# Side-chain changes in a helical minibinder against XoxI

A lone methionine, set among the glycines and alanines of a helix, marks the binding site on XoxI from Nocardiaceae. Nonpolar loop residues lie beside it, and acidic side chains flank it along the helix.

Target sequence: MSVKMTINESKRYSVSAEQIWKLCGAPGEIENWLPAVEKSWMEGDVRYAELAGGAGQARERVTEHDDAGHYYVYDYLDGPLVLKSFSSRFAVVPTADGGSEILWTAEFAADDESEGTELAGAVTGMYQGGLENIADVLGSVQS

Starting minibinder, 71 residues: QDVSRDLEEYIEHLRRAFRAFRRLREMPRTDPDPDRDRRRDEAFVFRLIFYLIAYLFIIRRKERREEKEDR

Computed backbone of the complex, before any changes:
């Protein structure tokens, strides 16, 4: 019996949504800001990501990409983590103060809760590291 | 600006991950599937690796800032 896991990570930035999207909006360029990814590129609609620390290669299919809406959606095809039925959405929205907020959400299935908890923790660690690193690249974070 | 707070947050994440993993390994297992146990343990290792990578990036940012200030 499988369980559903959900990741909901977010961070606010003092720069505009357009500035965030300039850095983050091309899925194949995620190596420029995500510490867990050493090298990334696109082959068609599939993102290849070589993970840091010799962790292996992940492949993800981008199923929606909306530059005007500042979001993309992708599915996990395979990689060193076994993530079943994995879908993720990376989105940037403006905030009332002229800044922005990244909303990075994902869901997947796991075989049981203990495996799911550790898998979700790994994905969360990767996401949180990226969100913190963006602050270093582009600007201050208001919490 | 709040680099010290960011470091404290990542250290706390590492500590929480270790405690949670210990609890999960101590739980009774009715499942005879060693592949699932291996995947859980591998995922835990990735969890630690990713938090460590983030922690090291924060430390390197702090070092670069201090070097510029010292001239």
């Amino acid at each position: 019996m499988s369980v559903k896991m959900t990741i909901n990570e977010s961070k606010r930035y003092s720069v505009s949504a357009e500035q965030i999207w300039k850095l983050c909006g091309a899925p194949g360029e995620i190596e420029n800001w995500l510490p867990a990814v050493e090298k990334s590129w696109m082959e068609g609609d599939v993102r290849y990501a070589e993970l840091a620390g010799g962790a292996g290669q992940a492949r993800e299919r981008v199923t929606e990409h909306d530059d005007a809406g500042h979001y993309y959606v992708y599915d996990y095809l395979d990689g060193p983590l076994v993530l079943k039925s994995f879908s993720s959405r990376f989105a940037v929205v403006p905030t009332a103060d002229g800044g922005s907020e990244i909303l990075w959400t994902a869901e997947f299935a796991a075989d049981d809760e203990s495996e799911g908890t550790e898998l979700a923790g790994a994905v969360t660690g990767m996401y949180q590291g990226g969100l913190e690193n963006i602050a270093d690249v582009l600007g201050s974070v208001q919490s | 600006q709040d680099v010290s707070r960011d470091l404290e947050e990542y250290i706390e994440h590492l500590r929480r991950a270790f405690r949670a993993f210990r609890r999960l390994r101590e739980m009774p297992r009715t499942d005879p599937d060693p592949d699932r146990d291996r995947r859980r343990d591998e995922a835990f290792v990735f969890r630690l690796i990713f938090y460590l990578i983030a922690y090291l990036f924060i430390i390197r940012r702090k070092e670069r800032r201090e070097e510029k200030e010292d001239r």

All structures were modeled, and the effects on binding are estimates that have not been tested by experiment. Each trial changed the best design up to that point, called the parent sequence, and was compared with it.

## Trial 1: Ile53Ala

Ile53Ala weakened predicted binding and was discarded. Ile53, on the binder's second helix, had rested against Pro35 in a target loop. The variant could not be placed reliably, but alanine was probably too short to cover the proline ring.

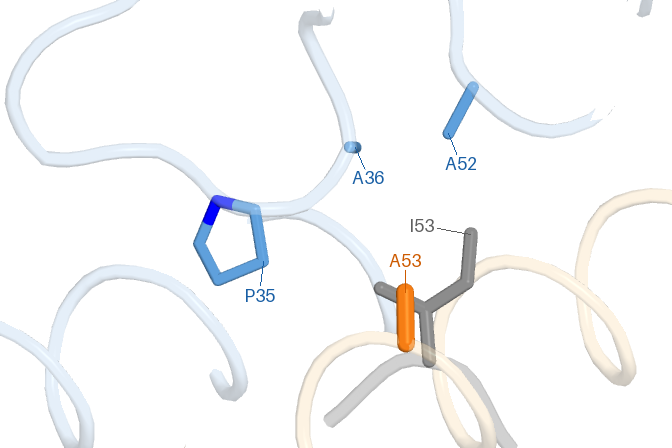
Ile53Ala near target Pro35, Ala36 and Ala52, with the old side chain gray, the new one orange and target residues blue. The close-ups each come from a single predicted structure, whose polar contacts are dashed; only those that persist from model to model count as bonds in the text.

## Trial 2: Arg47Lys/Arg61Leu

Arg47Lys/Arg61Leu ranked far lower than the parent sequence and was dropped. Binder Arg47 had formed a salt bridge with target Glu118 and lain across Gly121 and Ala122. Binder Arg61 had hydrogen-bonded to the backbone of target Glu132 and touched Asp136. Leucine's side chain cannot donate that bond, although this trial, which gave no dependable pose, could not separate the changes.

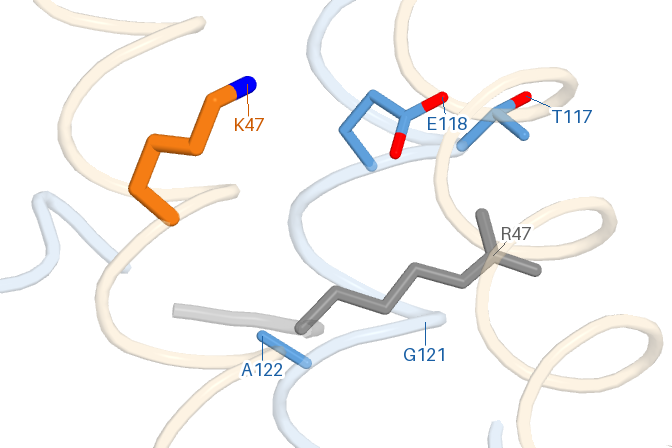
Arg47Lys, overlaid on the earlier design's pose, near target Glu118, Gly121 and Ala122.

## Trial 3: Arg36Tyr/Phe46Ile

Arg36Tyr/Phe46Ile was predicted to destabilize the complex and was not kept. Binder Arg36 had contacted target Asp111, while Phe46 had nestled against target loop residues Ala55, Pro80 and Leu81. The new arrangement was uncertain, and losing either the positive charge or the broad ring could have been responsible.

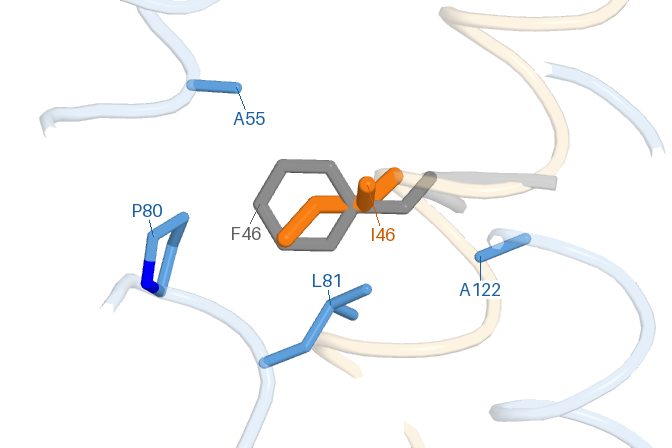
Phe46Ile beside target Ala55, Pro80, Leu81 and Ala122.

## Trial 4: Arg47Lys

Arg47Lys alone ranked lower, so the parent sequence stayed. No reliable pose emerged. Because lysine preserves the charge, arginine's reach or flat guanidinium group probably mattered near target Glu118. The larger loss in trial 2 suggested that Arg61Leu had added a cost there.

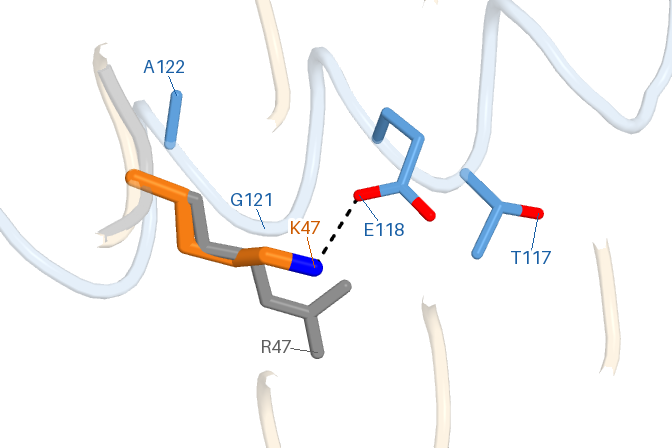
Arg47Lys beside target Thr117, Glu118, Gly121 and Ala122.

## Trial 5: Asp6Arg/Arg36Lys/Ala54Asn

With Asp6Arg/Arg36Lys/Ala54Asn, predicted binding was stronger, and the variant became the parent sequence. On the binder's first helix, Asp6 had held a negative charge near target Glu132, whereas arginine formed salt bridges with Glu132 and Asp136. Binder Ala54 had only grazed target Gly129; asparagine packed against it and hydrogen-bonded to the backbone of Gly125, which has no side chain to shield it.

Binder Lys36 contacted target Asp112 instead of Asp111, and binder Arg39 and Arg40 lost their packing on target Val82 and Glu118, respectively. The charge reversal and the hydrogen bond were both plausible sources of the gain, but neither was tested alone.

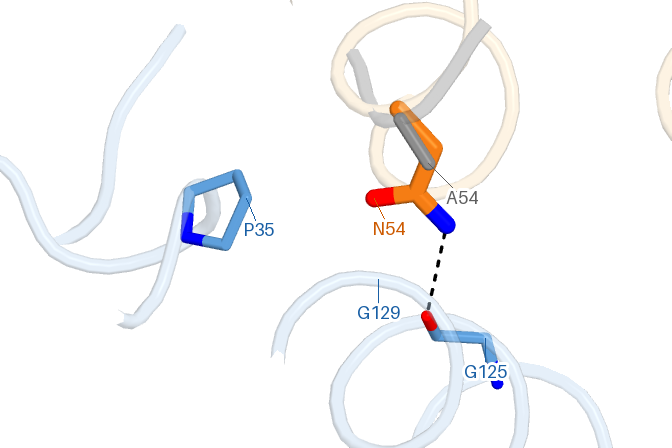
Ala54Asn near target Pro35, Gly125 and Gly129.

## Trial 6: Arg6Lys/Phe44Tyr/Phe50Tyr

Arg6Lys/Phe44Tyr/Phe50Tyr made predicted binding much weaker and was rejected. Binder Arg6 had paired with target Glu132 and Asp136, Phe44 had leaned on target Glu118, and Phe50 had covered target Ala36, Ala122 and Met126. A hydroxyl might be hard to bury in that last, nonpolar patch, but combined changes and an unresolved pose left the cause open.

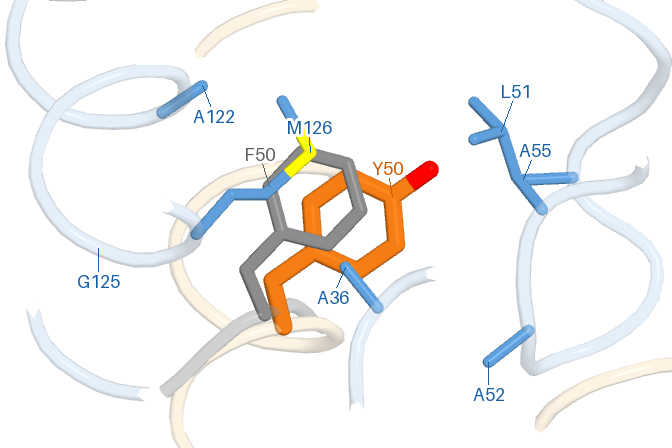
Phe50Tyr among target residues including Ala36, Ala122 and Met126.

## Trial 7: Phe18Gln

Phe18Gln ranked far lower and was set aside. Phe18, on the binder's first helix, had no persistent target contact, and the variant had no trustworthy pose, so contacts did not explain the loss. The ring may have supported the binder's own fold.

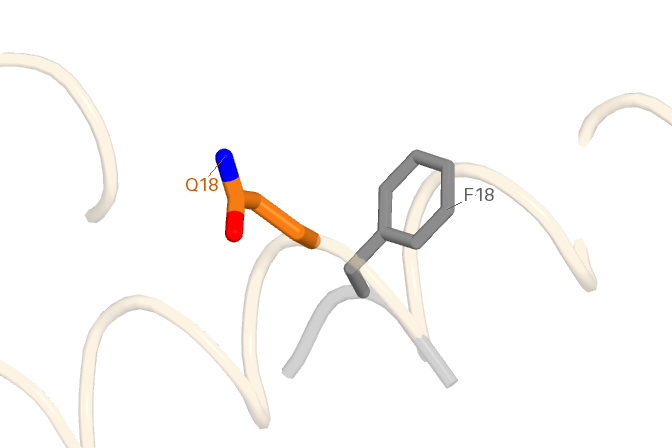
Phe18Gln overlaid on the earlier design's pose, with no target residue close enough to draw.

## Trial 8: Ala43Ile

Ala43Ile was predicted to destabilize the complex greatly, and alanine was retained. Its methyl group had fitted against Glu118 and Leu119 on the target helix. The variant's placement was uncertain, but a bulky, branched side chain probably held the helices apart.

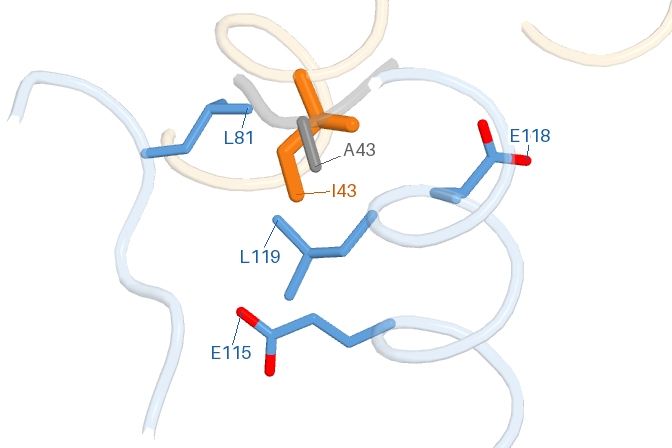
Ala43Ile near target Leu81, Glu115, Glu118 and Leu119.

## Trial 9: Phe50Thr

Under Phe50Thr, predicted binding was far weaker, and the parent sequence stood. The binder's ring had spanned target Ala36, Ala122 and Met126, linking loop and helix. Small, polar threonine presumably could not fill that space, though no firm pose was available to confirm this.

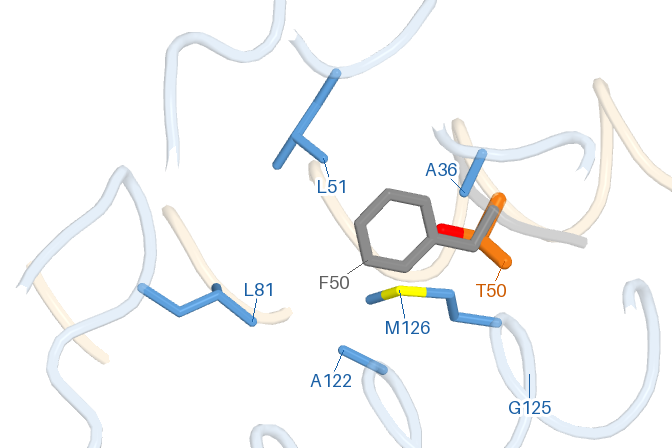
Phe50Thr near target Ala36, Leu81, Ala122 and Met126.

## Trial 10: Val3Phe/Phe18Gln

Val3Phe/Phe18Gln ranked much lower and was discarded. Neither binder position had touched the target consistently, and the variant could not be positioned with confidence. Phe18Gln had already caused a large loss alone, so the result said little about Val3Phe.

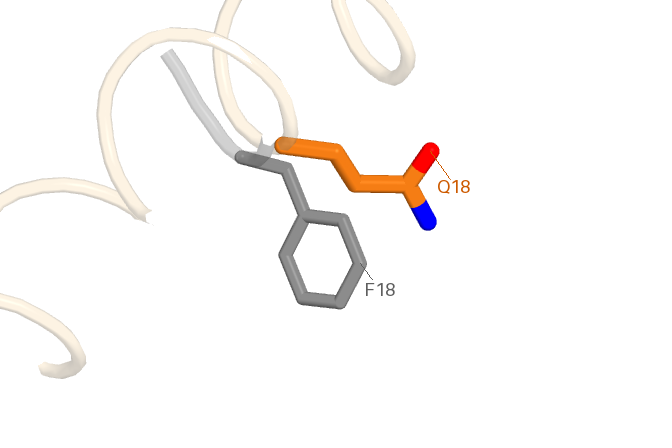
Phe18Gln in this variant, superposed on the earlier design's pose, with no target residue in drawing range.

## Trial 11: Phe57Tyr

Phe57Tyr sharply weakened predicted binding and was not adopted. Binder Phe57 had lain against target Pro35, a common pairing of aromatic and proline rings. The added hydroxyl may have been crowded or left without a partner, but the pose was too uncertain to tell.

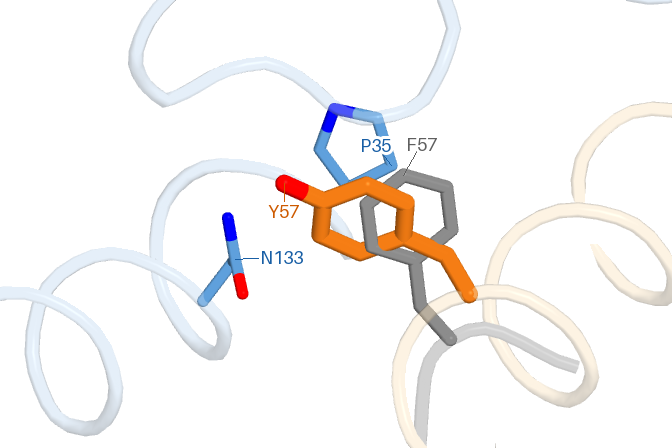
Phe57Tyr beside target Pro35 and Asn133.

## Trial 12: Phe21Ser/Ala43Tyr/Arg61His

Phe21Ser/Ala43Tyr/Arg61His was predicted to destabilize the complex severely and was dropped. Binder Phe21 and Ala43 had both contacted target Glu118, while Arg61 by then hydrogen-bonded to target Asn133 and touched Asp136. No convincing pose resulted. Crowding at position 43 would agree with trial 8, although either shortened side chain could also have contributed.

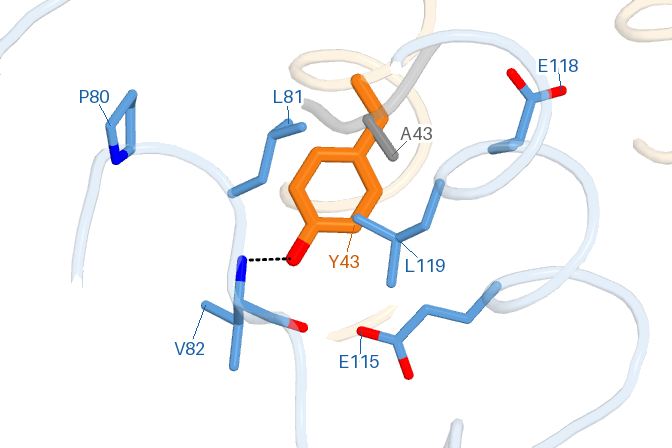
Ala43Tyr among target residues including Leu81, Glu118 and Leu119.

## Trial 13: Val3Phe/Glu42Ala

Val3Phe/Glu42Ala ranked higher, and both changes were carried forward. Neither binder position made a steady target contact before or after, leaving the gain unexplained by the interface. Alanine favors helices, and removing a negative charge might suit this acidic site, but the phenylalanine could not be ruled out as the cause.

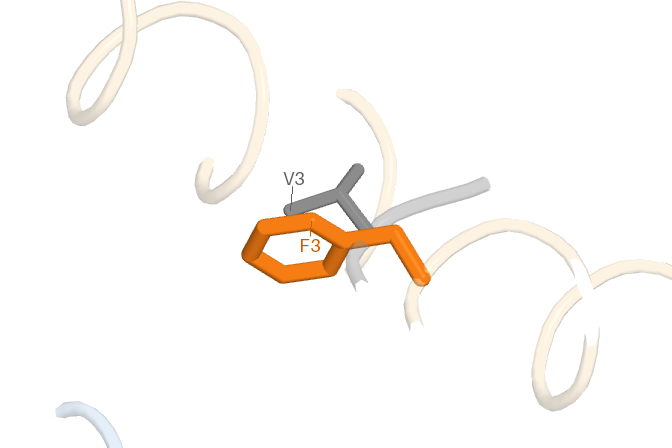
Val3Phe, with no target residue near enough to show.

## Trial 14: Arg65Tyr

Arg65Tyr was predicted to stabilize the complex and entered the parent sequence. At this position, late in the binder's second helix, neither residue engaged the target steadily. Elsewhere, binder Tyr10 gained packing against target Glu132, and binder Phe21 regained it against Glu118. The benefit may therefore have come indirectly, from a shift in how the binder sat.

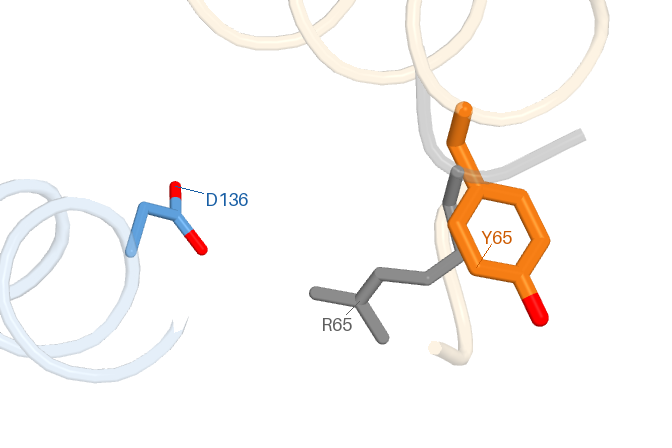
Arg65Tyr with target Asp136.

## Trial 15: Glu9Lys

Glu9Lys strengthened predicted binding and was kept. Glu9, on the binder's first helix, had made no lasting target contact, whereas lysine formed a salt bridge with target Glu132. Lying about a helical turn from binder Arg6, it probably improved the charge match with the same acidic patch.

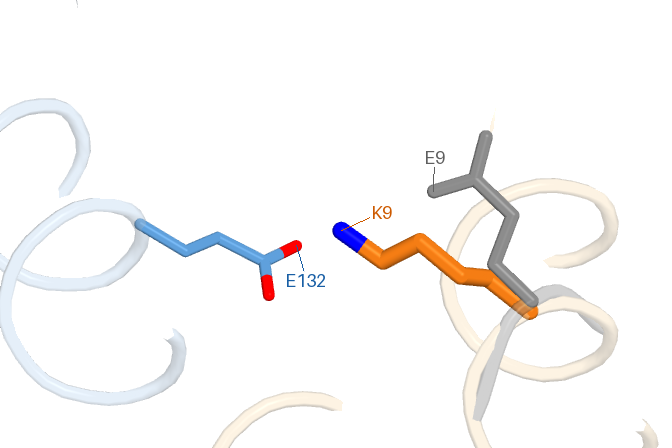
Glu9Lys beside target Glu132.

## Trial 16: Val45Leu/Arg47Lys/Arg61Leu

Val45Leu/Arg47Lys/Arg61Leu ranked far lower and was rejected. Binder position 45 still had no steady target contact, and Lys47 preserved the salt bridge to target Glu118 and the packing on Gly121 and Ala122. Binder Leu61 touched target Asp136 but lacked the salt bridge that Arg61 had made with it. That loss probably contributed, though trial 4 had shown that Arg47Lys could be costly by itself.

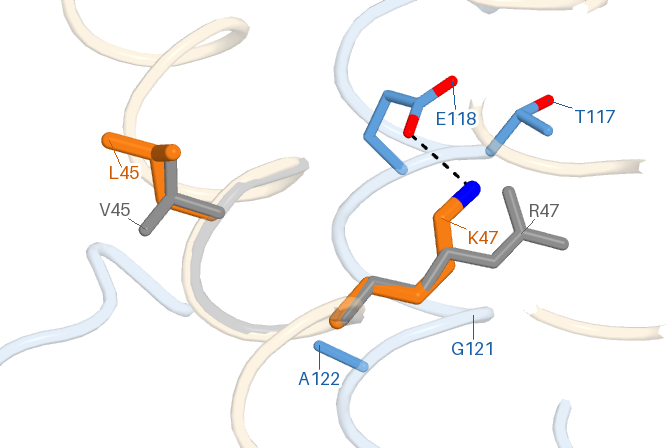
Arg47Lys and Val45Leu with target Thr117, Glu118, Gly121 and Ala122.

## Trial 17: Phe50Thr

Phe50Thr, applied to the newer parent sequence, gave much weaker predicted binding and was discarded. Phenylalanine had reached target Ala36, Leu81, Ala122 and Met126, while threonine touched only Gly125 and Met126. Binder Phe46 picked up contacts with target Leu51 and Met126, which apparently did not make up for the missing ring.

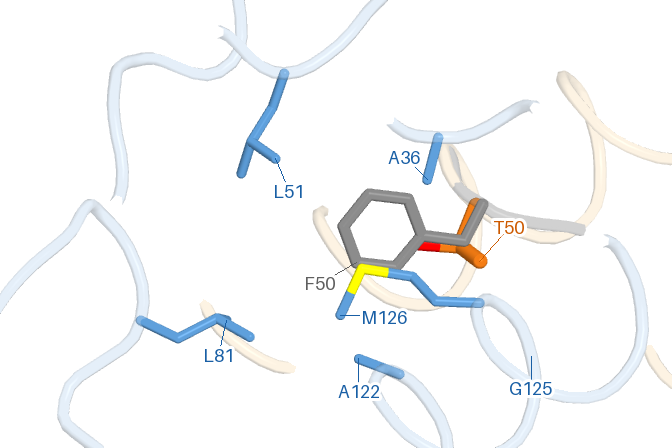
Phe50Thr with target Ala36, Leu51, Leu81, Ala122, Gly125 and Met126.

## The final design

The best design came from trial 15 and ranked far higher than the start, with a confidently predicted interface. It carried Val3Phe/Asp6Arg/Glu9Lys/Arg36Lys/Glu42Ala/Ala54Asn/Arg65Tyr.

Final sequence: QDFSRRLEKYIEHLRRAFRAFRRLREMPRTDPDPDKDRRRDAAFVFRLIFYLINYLFIIRRKERYEEKEDR

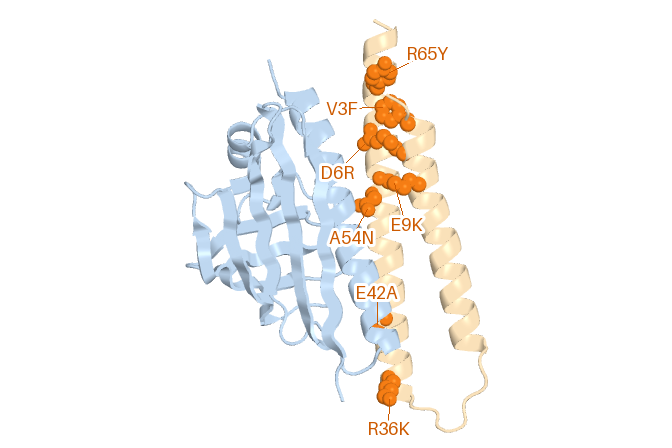
The final complex, with the target pale blue, the binder pale orange and side chains that differ from the start as orange spheres.

## What the predictions favored

The predictions favored a closely fitted nonpolar face on the binder's second helix: Phe50 over target Met126, Phe46 against target Pro80 and Leu81, Ile53 and Phe57 on target Pro35, and a small residue at position 43. Alongside these, binder Tyr51 and Asn54 hydrogen-bonded to target Gln128 and the Gly125 backbone, respectively, though neither was tested alone.

Around that face, the models favored positive side chains. Binder Arg39 and Arg47 met the target's Asp111, Glu115 and Glu118 at one end, while binder Arg6, Lys9 and Arg61 met the patch formed by target Glu132 and Asp136 at the other.

The changes to avoid in the binder were shrinking Phe50 or Ile53, enlarging Ala43, making Phe18 polar and, probably, removing the charge at position 61. Even the conservative Arg47Lys and Phe57Tyr weakened predicted binding. The gains came from designs that left the aromatic contacts intact and mostly changed the edges of the interface or positions outside it.